# Antibody Fv mutants against a DUF5710 domain-containing protein

The target was a DUF5710 domain-containing protein from unclassified Gammaproteobacteria.

Target sequence: MEVTKTLLAGKSGTKRYLREYGDNLYCVRYRQDKEKGKRYTTVELIVDEGQLFKGYYQEVHGPHPTQNVNLQIEFSEFELRDRVKAAGARWDKAKKLWELPFYKVKKLGLESRMVNNNPKIHG

Starting heavy chain (HC) and light chain (LC), each numbered sequentially: VH: QVQLKESGPGLVAPSQSLSITCTVSGFSRTRPTRNWVRQPPEKGLEWLGMIFSNGVEWYNSALKSRLSITKDNSKSQVFLKMNSLQTDDTARYYCAMSVFFNIIDYWGQGTLVTVSA VL: NIMMTQSPSSLAVSAGEKVTMSCKSSQSVLGKFPRKQYLAWYQQKPGQSPKLLIYWASTRASGVPDRFTGSGSGTDFTLTINSVQTEDLAVYYCHQYLEDHTFGGGTKLEIK

The predicted pose of the binder on its target:
Amino acid sequence: MEVTKTLLAGKSGTKRYLREYGDNLYCVRYRQDKEKGKRYTTVELIVDEGQLFKGYYQEVHGPHPTQNVNLQIEFSEFELRDRVKAAGARWDKAKKLWELPFYKVKKLGLESRMVNNNPKIHG
Amino acid sequence: QVQLKESGPGLVAPSQSLSITCTVSGFSRTRPTRNWVRQPPEKGLEWLGMIFSNGVEWYNSALKSRLSITKDNSKSQVFLKMNSLQTDDTARYYCAMSVFFNIIDYWGQGTLVTVSA
Amino acid sequence: NIMMTQSPSSLAVSAGEKVTMSCKSSQSVLGKFPRKQYLAWYQQKPGQSPKLLIYWASTRASGVPDRFTGSGSGTDFTLTINSVQTEDLAVYYCHQYLEDHTFGGGTKLEIK
Repeated sequence: MEVTKTLLAGKSGTKRYLREYGDNLYCVRYRQDKEKGKRYTTVELIVDEGQLFKGYYQEVHGPHPTQNVNLQIEFSEFELRDRVKAAGARWDKAKKLWELPFYKVKKLGLESRMVNNNPKIHG
Repeated sequence: QVQLKESGPGLVAPSQSLSITCTVSGFSRTRPTRNWVRQPPEKGLEWLGMIFSNGVEWYNSALKSRLSITKDNSKSQVFLKMNSLQTDDTARYYCAMSVFFNIIDYWGQGTLVTVSA
Repeated sequence: NIMMTQSPSSLAVSAGEKVTMSCKSSQSVLGKFPRKQYLAWYQQKPGQSPKLLIYWASTRASGVPDRFTGSGSGTDFTLTINSVQTEDLAVYYCHQYLEDHTFGGGTKLEIK
């Protein structure tokens, strides 16, 4: 069967298929079989997903947005300490580090203060 | 392990707008569909709408003109806005998630919104 | 819009009895591909959020006891509780998810 048109999910004309198949819908394809004189509409569904390899997300994108990360803030940095406390950071007494979700660290522009081995990936 | 938590205003005056935030945690997927459902006191459930991971929105046709659903994937948040509130909009408002087709399988605790002069 | 009508609105039974409740849709909720009934059942205990019991009309959700069974097709659906337990005190809602999502009015189950 020859594919004559492909619509990725979210494009115009895919809404009714999203309503039936949900967010697993990848695309809608229109097809024809000239030997039989028939046309078809087919859908492709994502049935499984995962990382390309363990740790891929962290290597390409860095920490997950909701992942807690550790910040190094010197005792003398009162203004910075107050800013992270206002954002909801918690002091980890054992590590002597501040703990905060990554999306908040990014919002505050404090990625350079992170002390975990979470590589930054240009993506 | 998936948790949904709604945060809303509690009390709203008639003719004003409602804004509710749903925060999702404990999920392993980046593509969950978010639903909003409400339940007036001692009454049944009414689906308000949903937003797909790709940003496509789908609203209850009877309420569409008053509703807006938006998301912020960087914060794992979904927002409901509802305009022109009346006293019969008093309800518990639930955030709910679909991860398999559009089956609603994860529900928050809901937040009570009272519309009163 | 597909309207969902549940009956009865309430019932009371003794523990151990069999309970049957009905849900009727104003039009078919049968999907084309997959050919499944886009029909779910929810349990809502007092003061709690709804909990998914059944989807595809007859498939039990994870962790749902075997005493809960869903059946039916087309426009007529049934939830059966084969031996009611005291913790089954709840309102039960049917739900269609083929088109604009709609819920039934609910069936309140009380235990004598």

All structures and binding changes here were computed from modelled interfaces, and none was measured.

## 1. HC N54M

HC Asn54, in CDR-H2, only grazed the target's Ala9, Gly10, Leu18 and Asp23. The predicted effect of methionine was positive, and this mutant became the incumbent. HC Met54 packed against Ala9, Gly10 and Leu18, while HC Phe101 gained a backbone hydrogen bond to target Asn24. A longer, nonpolar side chain probably covered this hydrophobic patch better than a short amide could.

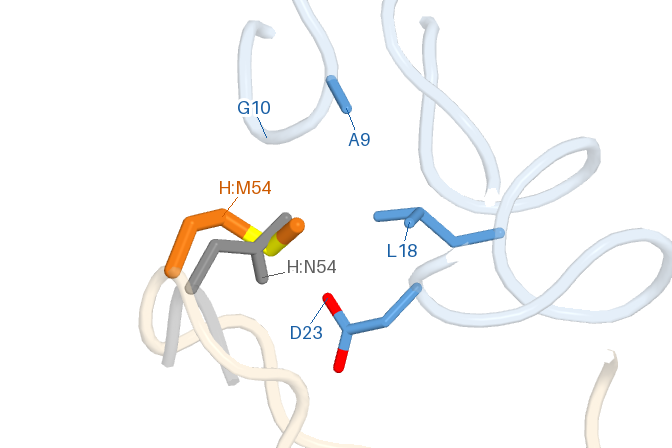
HC N54M beside target Ala9, Gly10, Leu18 and Asp23, with the old side chain gray, the new one orange and target residues blue. Dashes in these pictures mark polar contacts in a single prediction; only those that persist from model to model count as bonds in the text.

## 2. HC V56D

HC Val56, also in CDR-H2, rested on the target's Gly10, Lys15 and Leu18. Aspartate had a strongly negative predicted effect. The mutant could not be placed reliably on the target, so its contacts were unknown. Despite the nearby lysine, burying a carboxylate against Leu18 was probably costly.

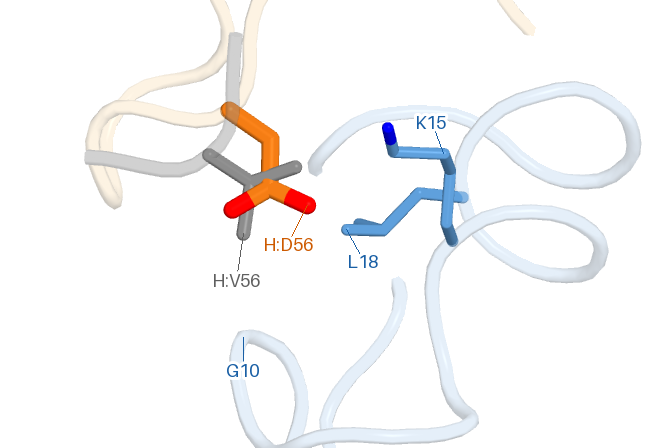
HC V56D with target Gly10, Lys15 and Leu18.

## 3. HC M54D, LC Y97K

HC Met54 covered the target's Ala9, Gly10 and Leu18, while LC Tyr97, in CDR-L3, brushed target Arg19. Together the mutations had a large negative predicted effect, and no dependable binding pose emerged. A charge on the hydrophobic patch or a lysine near Arg19 could each have been responsible.

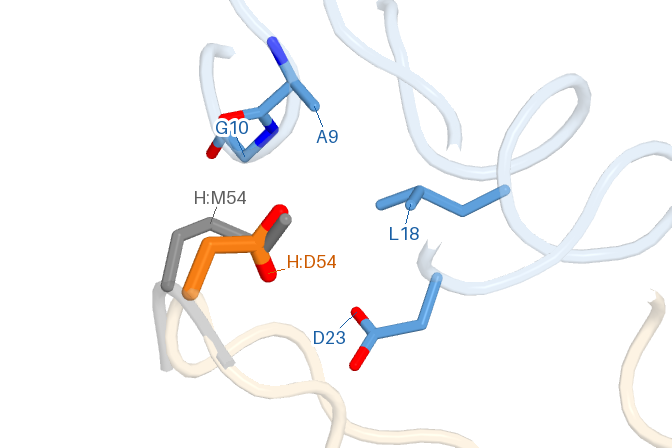
HC M54D with target Ala9, Gly10, Leu18 and Asp23.

## 4. HC W58F

HC Trp58, in CDR-H2, lay against Arg19 of the target helix. With phenylalanine the predicted effect was positive, and the mutation joined HC N54M in the incumbent.

HC Phe58 packed on both Lys15 and Arg19. Elsewhere, HC Thr30 reached target Glu49, HC Arg31 formed a salt bridge with target Asp23, and HC Val99 replaced HC Phe101 as the backbone partner of target Asn24. Removing the bulky indole may have let the heavy chain settle more closely.

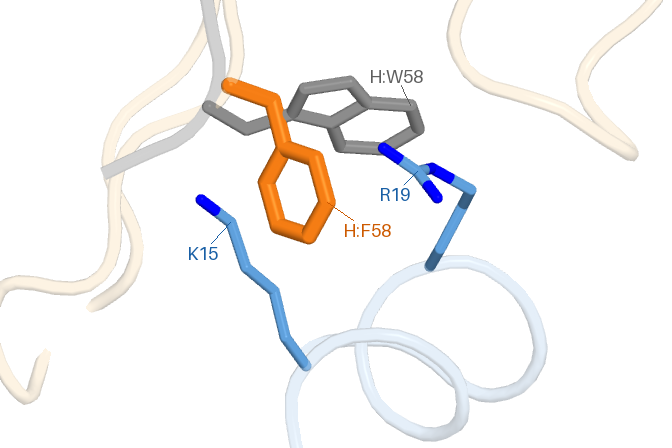
HC W58F with target Lys15 and Arg19.

## 5. LC D100Y

LC Asp100, in CDR-L3, packed against target Arg19 and formed a salt bridge with it. The predicted effect of tyrosine was negative, so the incumbent stayed. The ring kept the packing but could not pair charges, which was the likeliest cost. HC Glu57 also lost a backbone hydrogen bond to target Lys15.

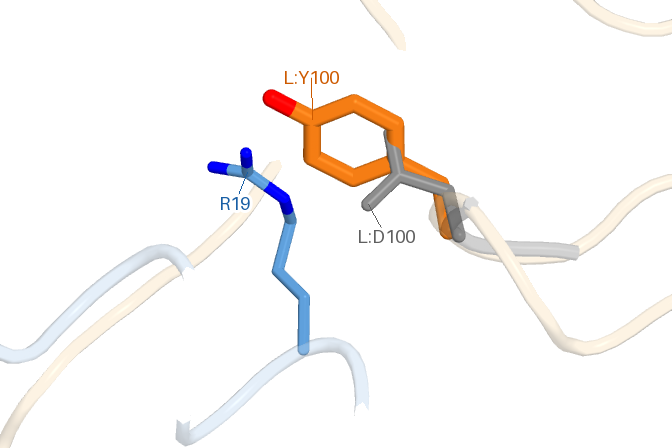
LC D100Y with target Arg19.

## 6. HC S28H/R31K

In CDR-H1, HC Ser28 hardly met target Glu49. HC Arg31 packed on the target's Asp23 and Ile46, and held Asp23 through a salt bridge and a hydrogen bond to its backbone. The pair was neutral in predicted effect and was not kept. HC His28 remained peripheral, and HC Lys31 retained only the packing on Asp23, suggesting that the arginine's polar contacts were dispensable.

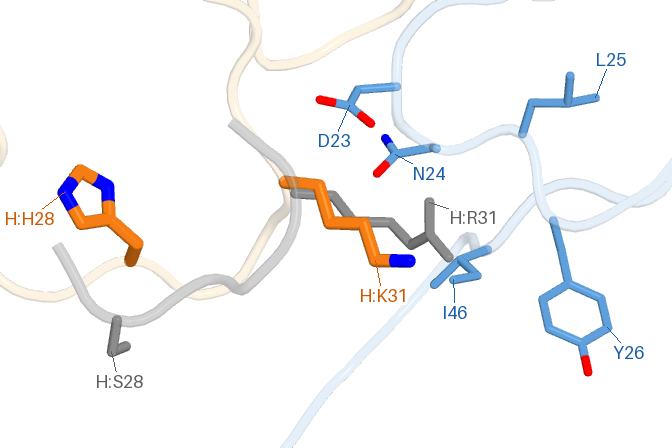
HC S28H/R31K with target Asp23, Asn24, Leu25, Tyr26 and Ile46.

## 7. HC P32S, LC P34T

HC Pro32, in CDR-H1, had only marginal contact with target Asp23, and LC Pro34, in CDR-L1, packed on target Tyr21. Replacing both gave a positive predicted effect, and both mutations entered the incumbent.

HC Ser32 made a backbone hydrogen bond to Asp23, and LC Thr34 made one to target Glu20 while staying against Tyr21. Packing grew on the target's Arg16, Glu20 and Glu49, although the HC Arg31 salt bridge, an HC Thr33 hydrogen bond and the LC Asp100 packing were lost. Proline lacks a backbone NH and restricts a loop's shape, so its removal plausibly allowed the new bonds. Neither mutation could be credited alone.

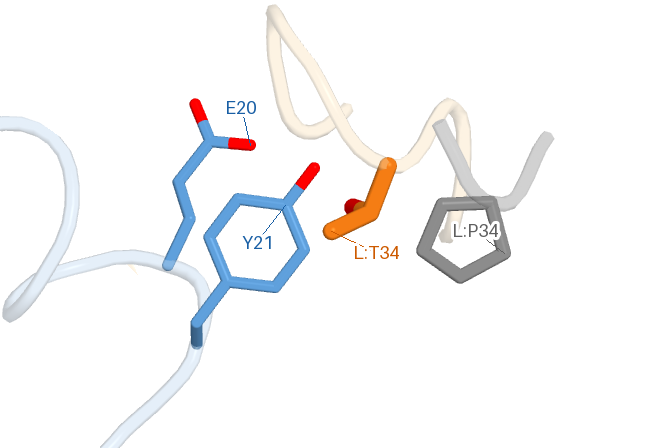
LC P34T with target Glu20 and Tyr21.

## 8. HC T33N/V56D

HC Thr33, in CDR-H1, now only skimmed target Asp23, while HC Val56 still sat on the target's Gly10, Lys15 and Leu18. The predicted effect was strongly negative, leaving the incumbent in place. HC Asn33 stayed marginal and HC Asp56 touched only Leu18. HC Met54 came away from Ala9 and Gly10, and HC Ser32 lost its bond to Asp23. Given its earlier result alone, the aspartate was the likelier cause.

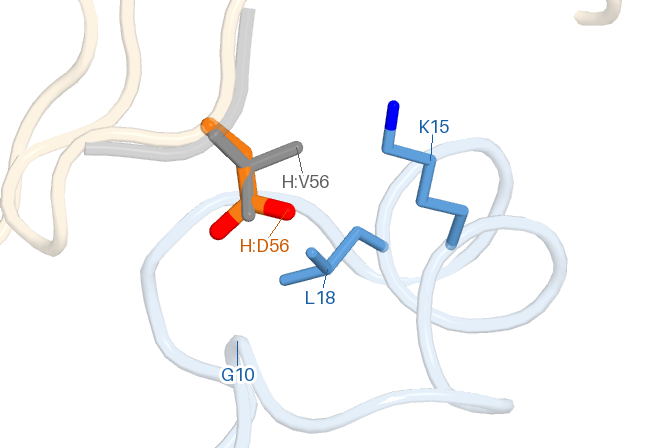
HC V56D with target Gly10, Lys15 and Leu18.

## 9. HC F58L, LC Y38N

HC Phe58 packed on the target's Lys15 and Arg19. LC Tyr38, in CDR-L1, lay on target Glu20 and hydrogen-bonded to its backbone. This mutant had a neutral predicted effect and was set aside. HC Leu58 preserved both contacts, whereas LC Asn38 made no lasting ones. Backbone bonding to target Asp23 shifted from HC Ser32 to HC Thr33, and such rearrangements may have offset the loss.

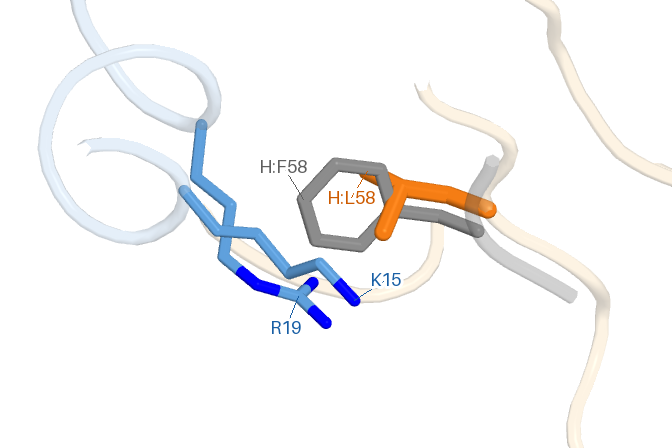
HC F58L with target Lys15 and Arg19.

## 10. HC F52N/V56Y

HC Phe52, in CDR-H2, spanned the target's Leu18, Gly22 and Asp23, and HC Val56 met Leu18 along with Gly10 and Lys15. A strongly negative predicted effect ruled out the pair. HC Asn52 barely reached Leu18 and Asp23, and HC Tyr56 packed only on Leu18. The hydrophobic cover around that leucine had apparently broken up, though the blame could not be divided between a lost ring and an oversized one.

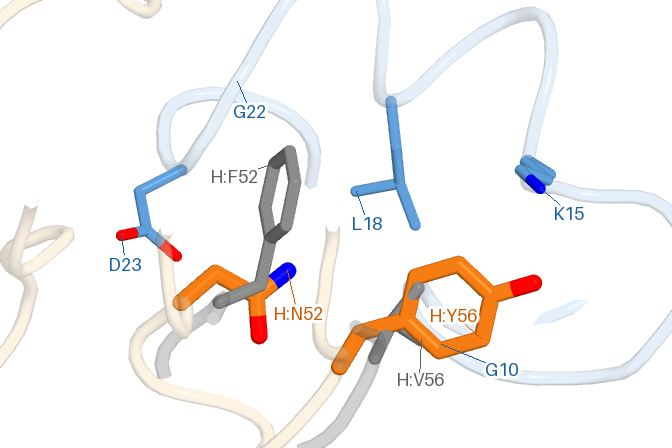
HC F52N/V56Y with target Gly10, Lys15, Leu18, Gly22 and Asp23.

## 11. HC F101Y

HC Phe101, in CDR-H3, leaned on the target's Glu20 and Tyr21. Adding a hydroxyl was neutral in predicted effect, and the incumbent stood. HC Tyr101 kept Tyr21, lost Glu20 and made no hydrogen bond to the target, so the Tyr21 contact seemed the more important one.

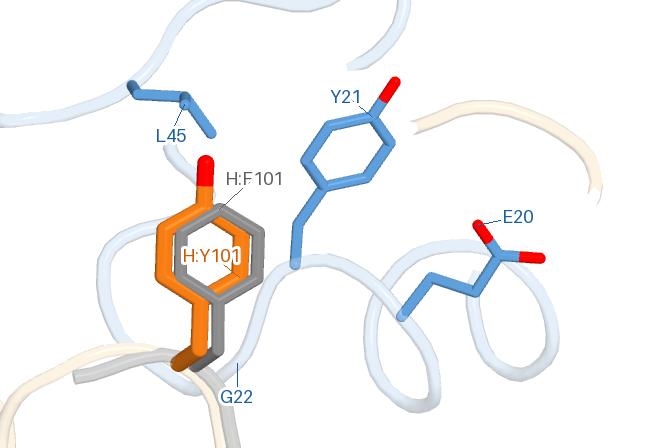
HC F101Y with target Glu20, Tyr21, Gly22 and Leu45.

## 12. HC F58E/F101M

HC Phe58 contacted the target's Lys15 and Arg19, and HC Phe101 its Glu20 and Tyr21. The combined predicted effect was neutral, and neither mutation was retained. HC Glu58 packed on Lys15 and formed a salt bridge with Arg19. HC Met101 stayed on Tyr21 and made a backbone hydrogen bond to target Asn24. Neither position appeared to need a ring, although a gain at one could have masked a loss at the other.

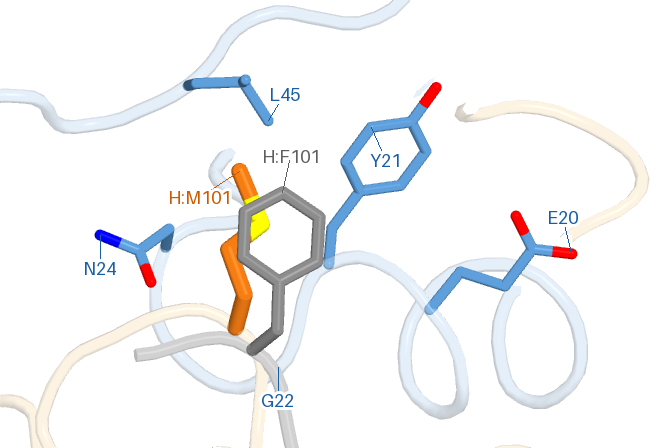
HC F101M with target Glu20, Tyr21, Gly22, Asn24 and Leu45.

## 13. HC F58L

Here leucine alone replaced HC Phe58, which lay across the target's Lys15 and Arg19. The predicted effect was neutral, so phenylalanine remained. HC Leu58 packed on the same two residues, suggesting that a medium-sized nonpolar group was enough against their long aliphatic stems.

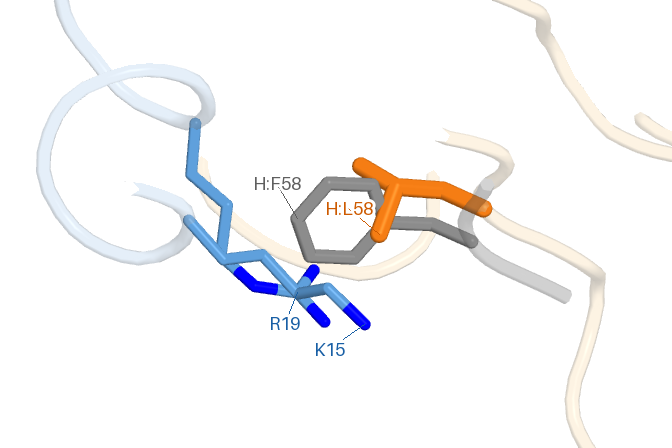
HC F58L with target Lys15 and Arg19.

## 14. LC Y38E

LC Tyr38 engaged target Glu20 through packing and a hydrogen bond to its backbone. Glutamate proved neutral in predicted effect and was not adopted. LC Glu38 lost both contacts and put a like charge near Glu20. New contacts from LC Phe33 to target Tyr21 and from LC Thr34 to Glu20 may have compensated, but did not clearly explain the tolerance.

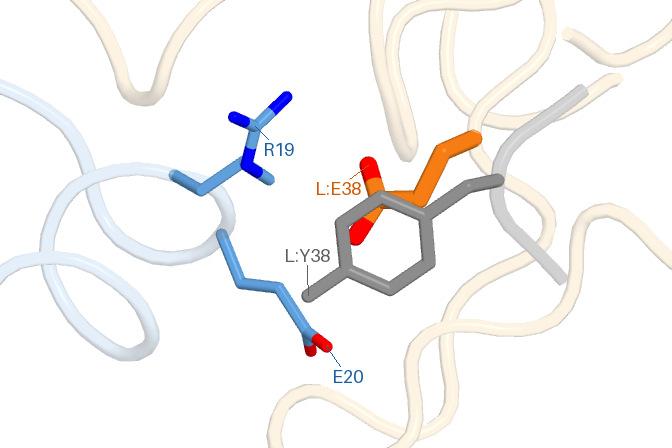
LC Y38E with target Arg19 and Glu20.

## 15. HC R31T/F58R

HC Arg31 hydrogen-bonded to the backbone of the target's Asp23 and Leu25 and packed on Asp23 and Ile46. HC Phe58 rested on target Lys15 and Arg19. For this pair the predicted effect was negative, and the incumbent held. HC Thr31 bonded to target Glu49 instead, while HC Arg58 lost the packing and brought a positive charge close to Lys15. Repulsion was a plausible cause, but the loss of HC Arg31 could also have contributed.

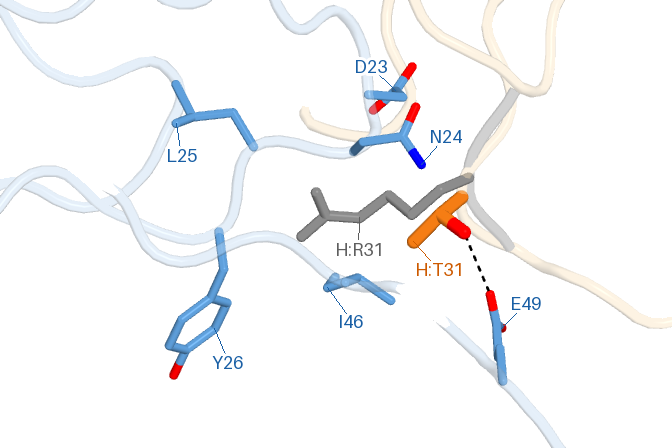
HC R31T with target Asp23, Asn24, Leu25, Tyr26, Ile46 and Glu49.

## 16. LC G31A

LC Gly31, in CDR-L1, scarcely contacted target Glu20. Alanine had a neutral predicted effect and was not carried forward. It packed on Glu20, but HC Phe101 and LC Leu98 stopped doing so, which suggested an exchange of contacts with no net gain.

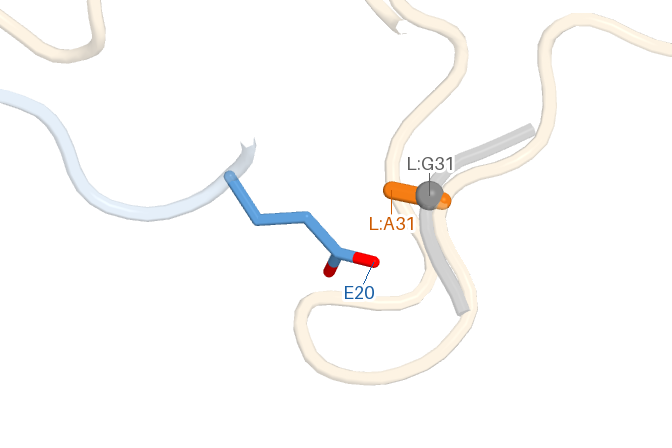
LC G31A with target Glu20.

## 17. LC L98A

LC Leu98, in CDR-L3, packed against target Glu20. When it was trimmed to alanine, the predicted effect was neutral and the incumbent stayed. LC Ala98 only brushed target Arg19, and HC Phe101 also left Glu20, so this packing probably contributed little.

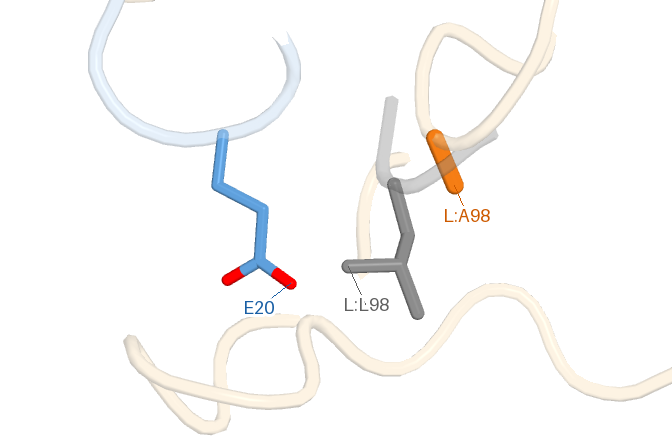
LC L98A with target Glu20.

## The resulting design

The best design was mutant 7, carrying HC P32S/N54M/W58F and LC P34T. Its predicted binding was far better than that of the starting Fv, and its interface was modelled with confidence.

Final sequence: VH: QVQLKESGPGLVAPSQSLSITCTVSGFSRTRSTRNWVRQPPEKGLEWLGMIFSMGVEFYNSALKSRLSITKDNSKSQVFLKMNSLQTDDTARYYCAMSVFFNIIDYWGQGTLVTVSA VL: NIMMTQSPSSLAVSAGEKVTMSCKSSQSVLGKFTRKQYLAWYQQKPGQSPKLLIYWASTRASGVPDRFTGSGSGTDFTLTINSVQTEDLAVYYCHQYLEDHTFGGGTKLEIK

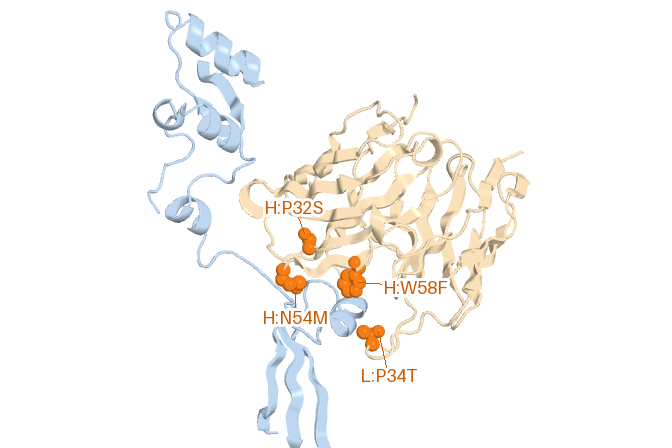
The whole final complex, with the target pale blue, the binder pale orange and side chains that differ from the start as orange spheres.

## What the target wants from a binder

The predictions favored nonpolar cover over the target's Ala9, Gly10 and Leu18, supplied by HC Phe52, Met54 and Val56. Every mutant that disturbed this group fared far worse. Aspartate at HC 56 was the clearest thing to avoid, since it was damaging on its own.

Against target Lys15 and Arg19, the predictions preferred phenylalanine or leucine to tryptophan at HC 58. Acidic partners suited this basic face: LC Asp100 did better than tyrosine, although its salt bridge was not among the final contacts, and HC Glu58 was tolerated in a pair. Both paired mutants that added a positive charge nearby lost ground.

Hydrogen bonds, many involving backbone, carried much of the remaining interface. HC Ser32 and Ser53 held target Asp23, HC Asn102 held Leu18 and Arg19, and CDR-L1 held Glu20. The predictions favored small polar residues over the prolines at HC 32 and LC 34, when changed together. Target Tyr21 kept an aromatic or nonpolar partner at HC 101 in every substitution there, while the side chains around Glu20, at LC 31, 38 and 98, could vary with little predicted change in binding.